The target was the VWFC domain of rat intestinal mucin-like protein: GVCVHENAEYQPGSPVYSNKCQDCVCTDSMDNSTQLNVISCTHVPCNISCSSGFELVEVPGECCKKCQ

The starting antibody Fv, numbered sequentially along each chain, was: VH: QVQLVQSGAEVKKPGSSVKVSCKASGGASGLYFISWVRQAPGQGLEYLGEVDVFRGTANYNKKFKGRVTITADKSTSTAYMELSSLRSEDTAVYYCARLPPSKFHNVQFSDYWGQGTMVTVSS VL: DVVMTQSPLSLPVTLGQPASISCRSSQSLLSDKGINALNWFQQRPGQSPRRLIYKASNRASGVPDRFSGSGSGTDFTLKISRVEAEDVGVYYCMQNLQEILTFGQGTKLEIK

The two are predicted to dock like this:
């Protein structure tokens, strides 16, 4: 089976779509209603703490906060 | 269908480096995550690390941090593993594989393995 | 690192009889998504490994029904309901919950 996104075909295990916040991959799972393989997305990991003397600060246009 | 084809066997002296290649074929987008796993003679499987070809980042087993470098070239669909400061304990078959990374642990997709590359480290 | 411990390390079995292999992890493999990040691989003599089971209990494509996986948390089991000659090889559990993937020591299955 294949995944379809914006009229392009993708093989299972292939990246389908990525941006600064998400990774998406074509899976081997099939959706019975579409007969196409399912695309799965996960949020990229971000730092949740900083070294002493720094704090996490929102940065415009960035997915993750940065230590500043 | 993706096939992973590795470079040939290597015989190396202690203290030198080895670079093994892994070329993906048969699929247009087959090289997303490539992991490297080794197996010493008569021993089990040991993970070295992986490269996320799309993001251009690598993740290494701490045991090998500083000695292993894993890279990929999207234009040639080839991943590389370089191990430096070789010792006799590094004698093993080195596999490249497309394994499910931890961020996609909940996802079903096929694993693919290269044929393995024997690296022998001897004086 | 998550330590994966298999038992037994050597498993002689009579053809047609069941086989059972245990894998224990040093920490829980149950993720915040409710998924056990535990895989089983088979390595036949002279071949590269292949995955048999993912998410603790799901068979990979093309894997015969006689293979089944079970367990949760830290204790997992691979079962072969009726061992066939082609099942000879080494079996590994592997966790992919943590970024550094780790394997068990392997269980060598032999026909006696």
């Amino acid at each position: 089976g294949v995944c379809v996104h914006e009229n392009a075909e993708y093989q299972p295990g292939s990246p389908v779509y990525s941006n600064k916040c998400q990774d998406c991959v074509c899976t081997d799972s099939m959706d019975n209603s579409t007969q196409l393989n399912v695309i799965s997305c996960t949020h990229v990991p971000c730092n949740i703490s900083c070294s002493s003397g720094f704090e996490l600060v929102e940065v415009p246009g960035e997915c993750c906060k940065k230590c500043q | 269908q993706v096939q992973l084809v590795q470079s040939g066997a290597e015989v190396k002296k202690p203290g030198s480096s080895v670079k093994v290649s892994c070329k993906a074929s048969g699929g247009a987008s087959g090289l997303y995550f490539i992991s490297w796993v080794r197996q010493a003679p008569g021993q089990g499987l040991e993970y070295l690390g992986e490269v996320d070809v799309f993001r251009g980042t690598a993740n290494y087993n701490k045991k090998f941090k500083g000695r292993v470098t894993i890279t990929a070239d999207k234009s040639t669909s080839t991943a590389y593993m370089e191990l430096s400061s070789l010792r006799s304990e590094d004698t093993a078959v080195y596999y490249c594989a497309r394994l499910p990374p931890s961020k996609f642990h909940n996802v079903q997709f096929s694993d693919y393995w290269g044929q393995g590359t024997m690296v022998t480290v001897s004086s | 690192d998550v330590v994966m411990t298999q038992s037994p390390l050597s498993l002689p079995v009579t053809l047609g009889q069941p086989a059972s292999i245990s894998c224990r992890s040093s920490q829980s493999l149950l993720s915040d998504k409710g998924i056990n990040a535990l895989n089983w691989f088979q390595q036949r003599p002279g071949q590269s490994p292949r995955r048999l089971i993912y998410k603790a209990s799901n068979r990979a494509s093309g894997v015969p029904d006689r293979f089944s996986g079970s367990g949760s948390g830290t204790d997992f089991t691979l079962k072969i309901s009726r061992v066939e000659a082609e099942d000879v090889g080494v079996y590994y559990c592997m966790q992919n919950l943590q970024e550094i993937l780790t394997f068990g020591q392997g269980t060598k299955l032999e026909i006696k």

All structures and binding effects described here are computed predictions, not laboratory measurements.

## Mutant 1: heavy 54

The first change, heavy Phe54→Tyr, added a hydroxyl to a CDR-H2 ring that rested against target Pro15 and Ser18. Predicted binding was slightly impaired, and the starting design remained the current lead. The mutant could not be placed reliably, but the hydroxyl may have been awkward to bury.

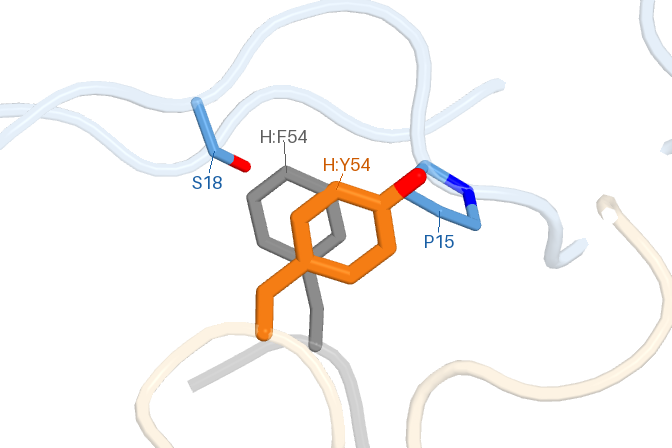
Heavy Phe54→Tyr near target Pro15 and Ser18, with the old side chain gray, the new one orange and target residues blue. Here and below, any dashes link polar atoms that lie close in one sampled model; the text goes by what most predictions agree on, which may be fewer bonds.

## Mutant 2: heavy 32, 55 and 101

Heavy Tyr32→Arg, Arg55→Ile and Pro101→Asp came together. Tyr32 had touched target Pro15 and Val25, while Pro101 had no steady partner. Arg55 had formed a salt bridge with target Asp23 and hydrogen bonds to the Asn19 and Gln22 backbone.

The combination seemed to hurt modelled binding and was dropped. Its geometry was uncertain, and losing the salt bridge was only one possible cause.

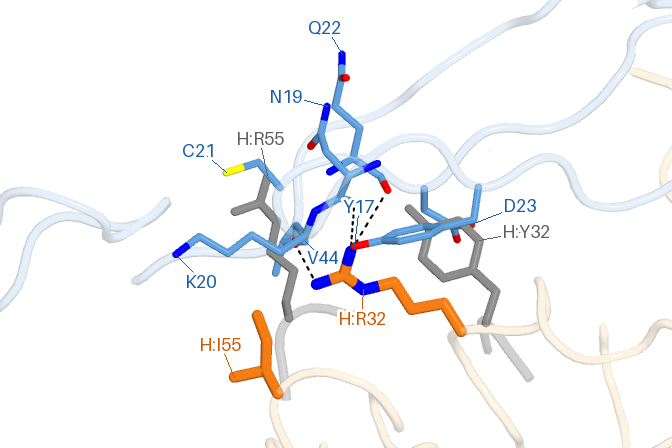
Heavy Tyr32→Arg and Arg55→Ile with target Asn19, Gln22 and Asp23, the old binder overlaid on the new pose.

## Mutant 3: heavy 32, 98 and 109

Next were heavy Tyr32→Met, Arg98→Val and Phe109→Asn. Tyr32 had met target Pro15 and Val25, Arg98 had hydrogen-bonded to the target Pro12 backbone, and Phe109 had covered target Gly13.

The model estimated that these changes greatly diminished binding. No dependable pose emerged; disturbing polar and nonpolar contacts at once probably removed too much support.

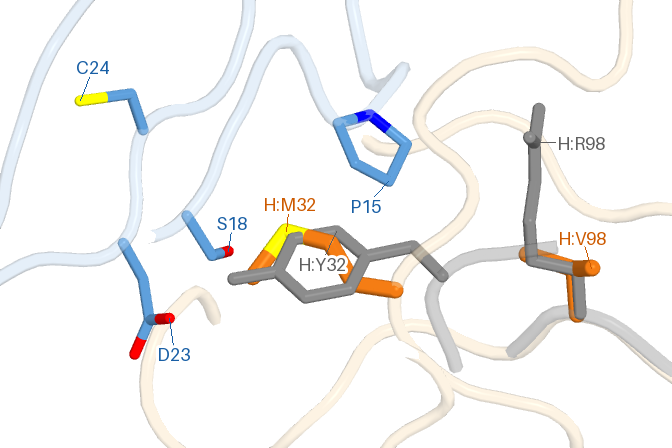
Heavy Tyr32→Met and Arg98→Val with target Pro15, Ser18 and Asp23, the old binder overlaid on the new pose.

## Mutant 4: heavy 108

Heavy Gln108→Tyr replaced a CDR-H3 residue that lay against target Asp28 and shared a backbone-to-backbone hydrogen bond with it. Afterwards, the predicted complex was about equally stable, so glutamine stayed.

Tyrosine kept both contacts, and heavy Lys103 gained a backbone hydrogen bond to target Thr42. Main-chain bonds need no particular side chain, which may explain the tolerance.

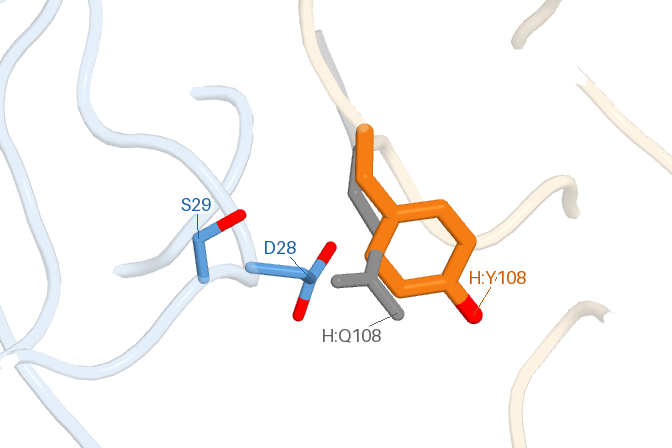
Heavy Gln108→Tyr beside target Asp28 and Ser29.

## Mutant 5: heavy 103

Heavy Lys103→Ile replaced a lysine that formed a salt bridge with target Asp23 and touched Thr42. In predicted binding, this mutant was impaired. Its placement was unresolved, but isoleucine cannot pair with a carboxylate, making the lost charge a likely cause.

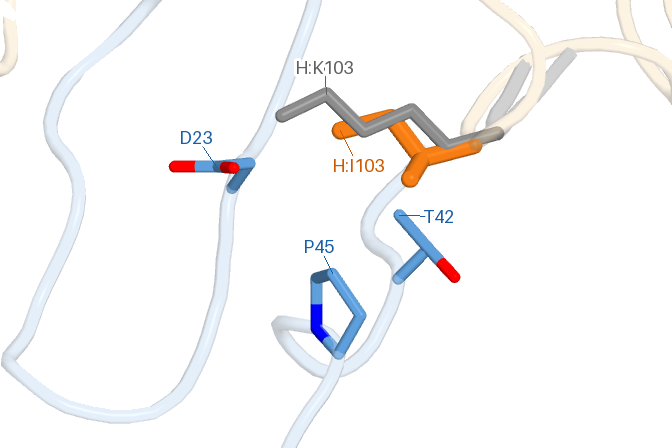
Heavy Lys103→Ile with target Asp23, Thr42 and Pro45.

## Mutant 6: heavy 29

Heavy Ser29→Thr added a methyl group to a CDR-H1 residue whose backbone hydrogen-bonded to target Ser14. It seemed not to matter for computed binding and was not kept.

Threonine traded that bond for contact with target Ser14 and Pro15. New hydrogen bonds linked heavy Tyr32, Lys103 and Gln108 to target Asp23, Thr42 and Ser29, respectively, a reminder that extra contacts need not bring a benefit.

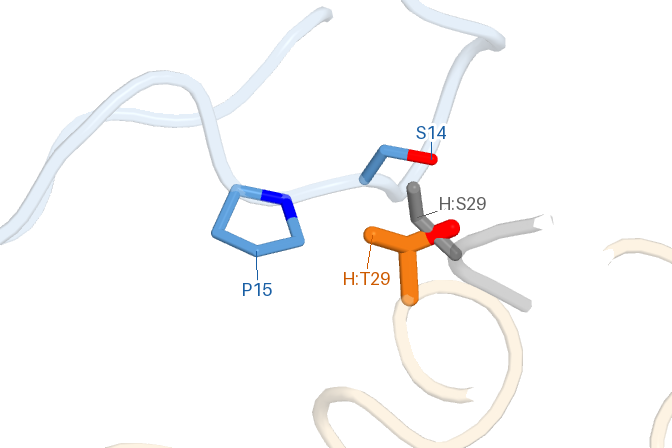
Heavy Ser29→Thr beside target Ser14 and Pro15.

## Mutant 7: heavy 107 and 110, light 33

This mutant combined heavy Val107→Tyr and Ser110→Asn with light Lys33→Ser. Val107 had leaned on target Thr27, Ser110 had hydrogen-bonded to target Asp28 through backbone and side chain, and Lys33 had only grazed target Thr42.

The model estimated weaker binding and offered no trustworthy arrangement. The larger heavy-chain residues might have crowded target Thr27 and Asp28, though no change was tested alone.

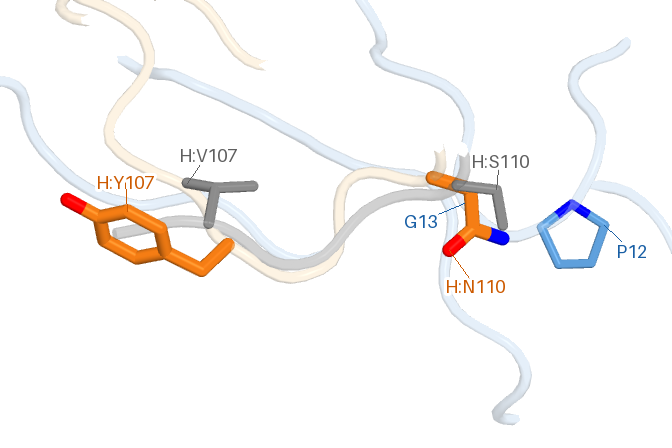
Heavy Ser110→Asn and Val107→Tyr with target Pro12 and Gly13, the old binder overlaid on the new pose.

## Mutant 8: heavy 32

Heavy Tyr32→Ile removed the ring that contacted target Pro15 and Val25. The modelled complex was about as stable as before, and tyrosine was retained.

Isoleucine touched target Gly13 and Pro15, heavy Phe33 picked up target Val25, and heavy Ser29 added contact and a hydrogen bond with target Ser14. These neighbours may have compensated for the ring.

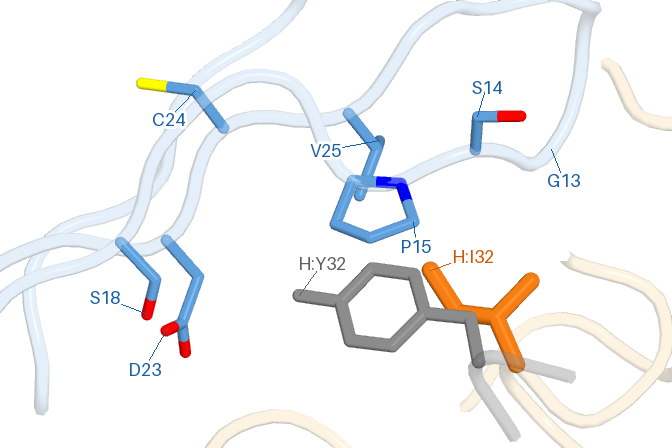
Heavy Tyr32→Ile with target Gly13, Pro15 and Val25.

## Mutant 9: heavy 32, 98 and 108

Heavy Tyr32→Thr, Arg98→Gln and Gln108→Arg altered the respective partners of target Pro15 and Val25, the Pro12 backbone, and Asp28. Binding was predicted to suffer. No clear pose was available to explain why, although both mutants lacking heavy Arg98 had now fared poorly.

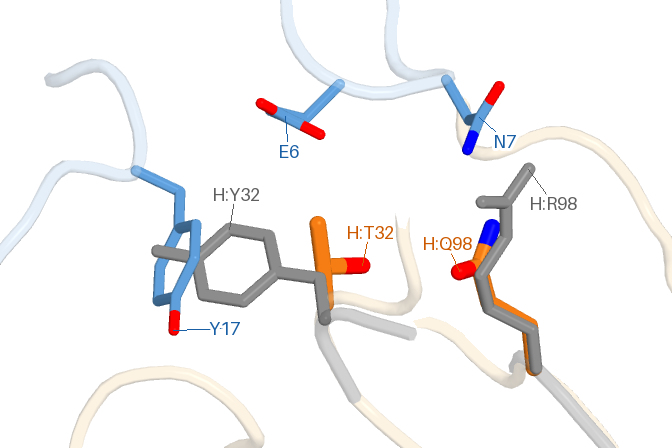
Heavy Tyr32→Thr and Arg98→Gln with target Glu6, Asn7 and Tyr17, the old binder overlaid on the new pose.

## Mutant 10: heavy 109

Heavy Phe109→Leu exchanged the ring over target Gly13 for a smaller, branched side chain. This seemed to help predicted binding, and the mutant became the current lead.

Leucine contacted target Val25 instead. It plausibly fitted the space better while keeping the position hydrophobic.

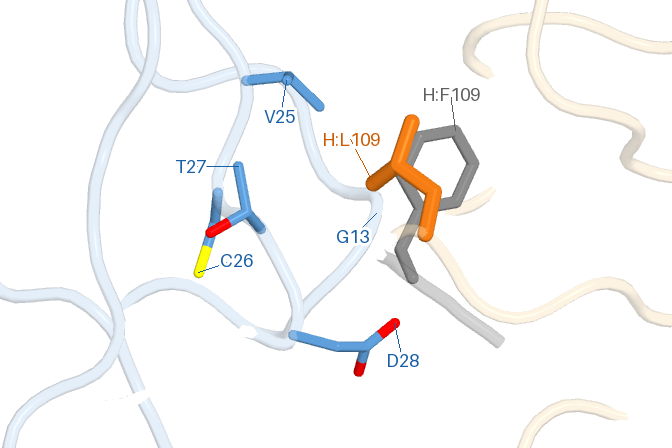
Heavy Phe109→Leu with target Gly13, Val25 and Thr27.

## Mutant 11: heavy 29, 32 and 108

The current lead received heavy Ser29→Leu, Tyr32→Arg and Gln108→Glu. Heavy Ser29 had hydrogen-bonded to target Ser14, Tyr32 had touched target Pro15 and Val25, and Gln108 had bonded to target Asp28 and Ser29.

By the model's estimate, binding fell sharply, with no well-defined pose. Glutamate may have repelled target Asp28, and arginine may have suited the nonpolar patch poorly, but the effects could not be separated.

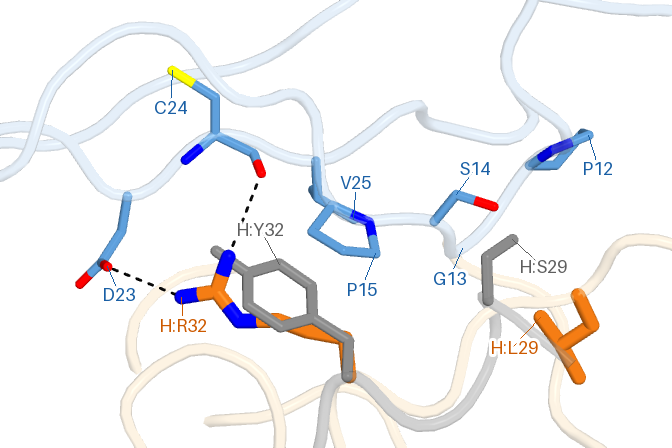
Heavy Tyr32→Arg and Ser29→Leu with target Ser14, Pro15 and Val25.

## Mutant 12: heavy 108

Heavy Gln108→Asn shortened the amide side chain that lay against target Asp28 and hydrogen-bonded to target Ser29. Following this change, the predicted complex was more stable, so Asn108 joined Leu109 in the current lead.

Only the backbone bond to target Asp28 remained, so the contacts did not explain the gain. Perhaps the shorter residue favored the loop's bound shape.

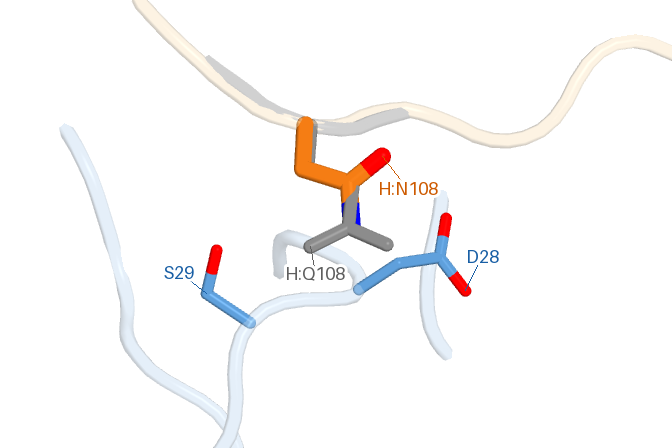
Heavy Gln108→Asn beside target Asp28 and Ser29.

## Mutant 13: heavy 110

Heavy Ser110→Lys introduced a positive charge where serine had held target Asp28 through both backbone and hydroxyl. Computed binding was impaired, and serine stayed.

Lysine kept the backbone bond but formed no salt bridge, while heavy Phe33 gained contact with target Val25. A well-placed hydroxyl apparently served this aspartate better than a long, flexible cation.

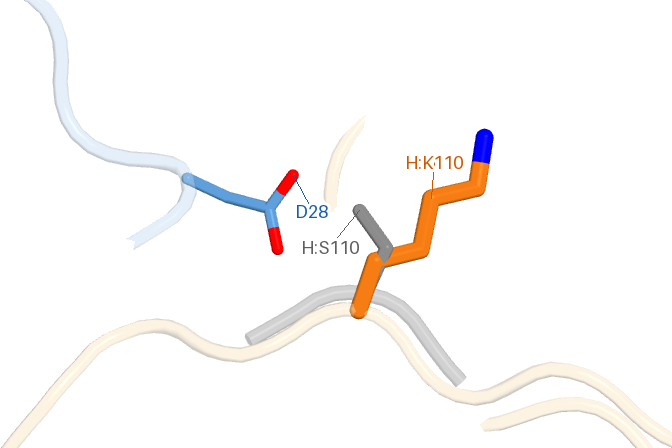
Heavy Ser110→Lys beside target Asp28.

## Mutant 14: heavy 55

Heavy Arg55→His replaced an arginine that, in the current lead, paired with target Asp23 and bonded to the Gln22 backbone. It seemed to hurt predicted binding slightly and was set aside.

Histidine made only a hydrogen bond to target Asp23. Heavy Phe54 gained target Tyr17, and heavy Leu109 lost target Val25. The hydrogen bond probably replaced the salt bridge only in part.

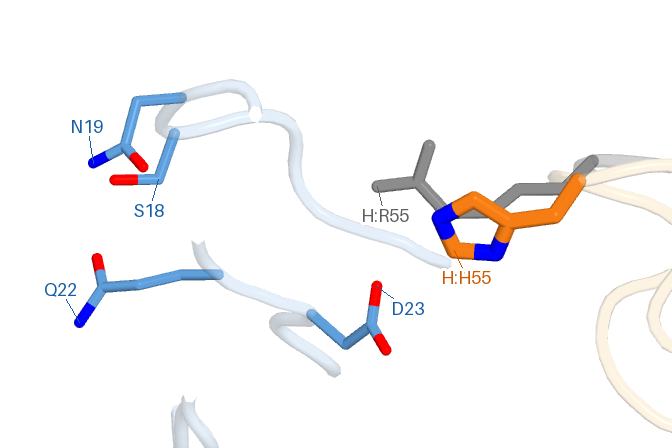
Heavy Arg55→His with target Asn19, Gln22 and Asp23.

## Mutant 15: heavy 108, light 60 and 101

Heavy Asn108→Thr came with light Ala60→Asp and Leu101→His. Asn108 had shared a backbone bond with target Asp28; neither light residue had touched the target consistently. The model estimated that the set boosted binding, and all three entered the current lead.

Threonine kept the bond, and the light positions still lacked steady partners. Heavy Phe33 took over target Val25 from heavy Leu109, heavy Phe54 reached target Tyr17, and heavy Arg55 bonded to the target Lys20 backbone. The benefit may have been indirect, and no single change could be credited.

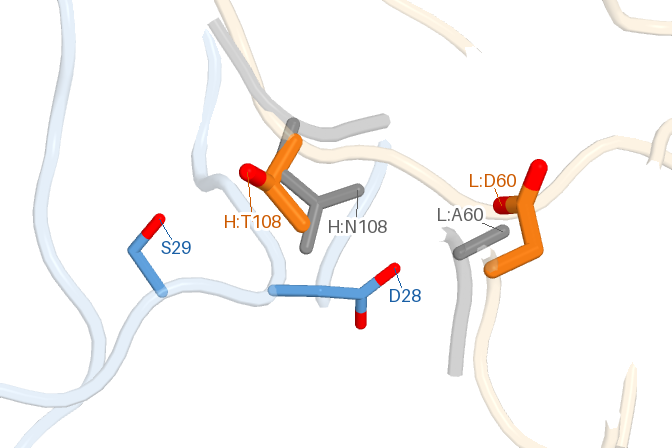
Heavy Asn108→Thr and light Ala60→Asp with target Asp28 and Ser29.

## Mutant 16: heavy 29

Heavy Ser29→Leu enlarged a residue that now only brushed target Gln11, Gly13 and Ser14. The resulting complex was predicted to be less stable, and the change was dropped.

Leucine touched target Ser14 and Pro15, and heavy Gln1, Tyr32 and Phe54 found new partners. However, heavy Phe54 lost target Tyr17, heavy Arg55 lost target Lys20, and heavy Lys103 no longer lay against target Asp23. Since threonine had been tolerated earlier, leucine's greater bulk may have shifted the interface.

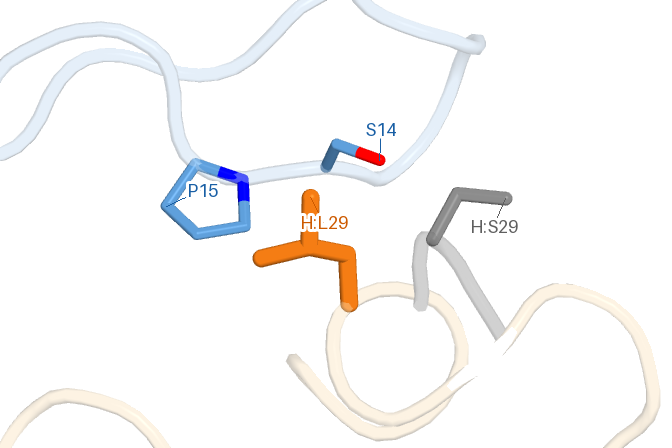
Heavy Ser29→Leu with target Ser14 and Pro15, the old binder overlaid on the new pose.

## Mutant 17: heavy 109

Heavy Leu109→Arg replaced a side chain now nestled against target Pro12, Gly13 and Thr27. Predicted binding was severely impaired, and the antibody could not be positioned with confidence. That uncharged patch probably offered nothing to offset burying a charge.

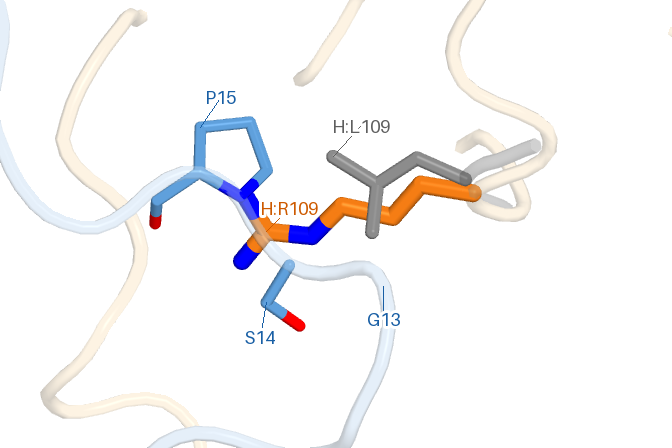
Heavy Leu109→Arg with target Gly13, Ser14 and Pro15, the old binder overlaid on the new pose.

## What the predictions favored

The best design was mutant 15, carrying heavy Gln108→Thr and Phe109→Leu with light Ala60→Asp and Leu101→His: VH: QVQLVQSGAEVKKPGSSVKVSCKASGGASGLYFISWVRQAPGQGLEYLGEVDVFRGTANYNKKFKGRVTITADKSTSTAYMELSSLRSEDTAVYYCARLPPSKFHNVTLSDYWGQGTMVTVSS VL: DVVMTQSPLSLPVTLGQPASISCRSSQSLLSDKGINALNWFQQRPGQSPRRLIYKASNRDSGVPDRFSGSGSGTDFTLKISRVEAEDVGVYYCMQNLQEIHTFGQGTKLEIK

It was predicted to bind far better than the start, with moderate confidence in its interface.

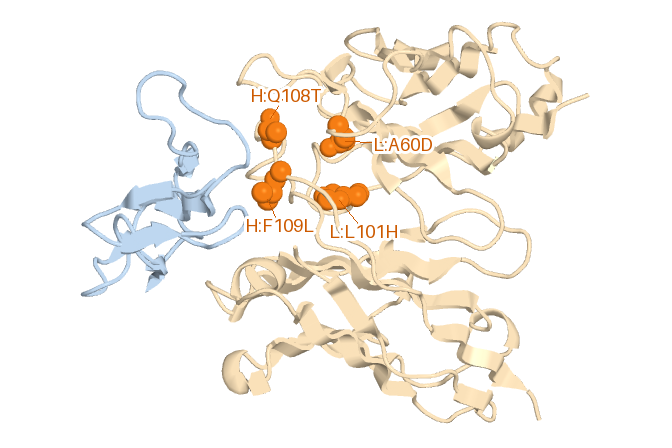
The final complex, with the target pale blue, the binder pale orange and side chains differing from the start as orange spheres.

The heavy chain carried the interface. The predictions favored positive residues at heavy 55 and 103 around target Asp23, despite the like charge of heavy Asp52 nearby. Aromatic heavy Tyr32, Phe33, Phe54 and Phe104 covered the surface around target Pro15 and Val25, although isoleucine also served at 32. Heavy Arg98 held the target Pro12 backbone and heavy Val107 met target Thr27, but neither was tested alone.

Toward target Asp28, the preferred heavy residues were a compact polar one at 108, bonding through its backbone, a medium-sized hydrophobic one at 109, and serine at 110. The predictions argued against removing the charges facing target Asp23, and against leucine at heavy 29, lysine at heavy 110 and especially arginine at heavy 109.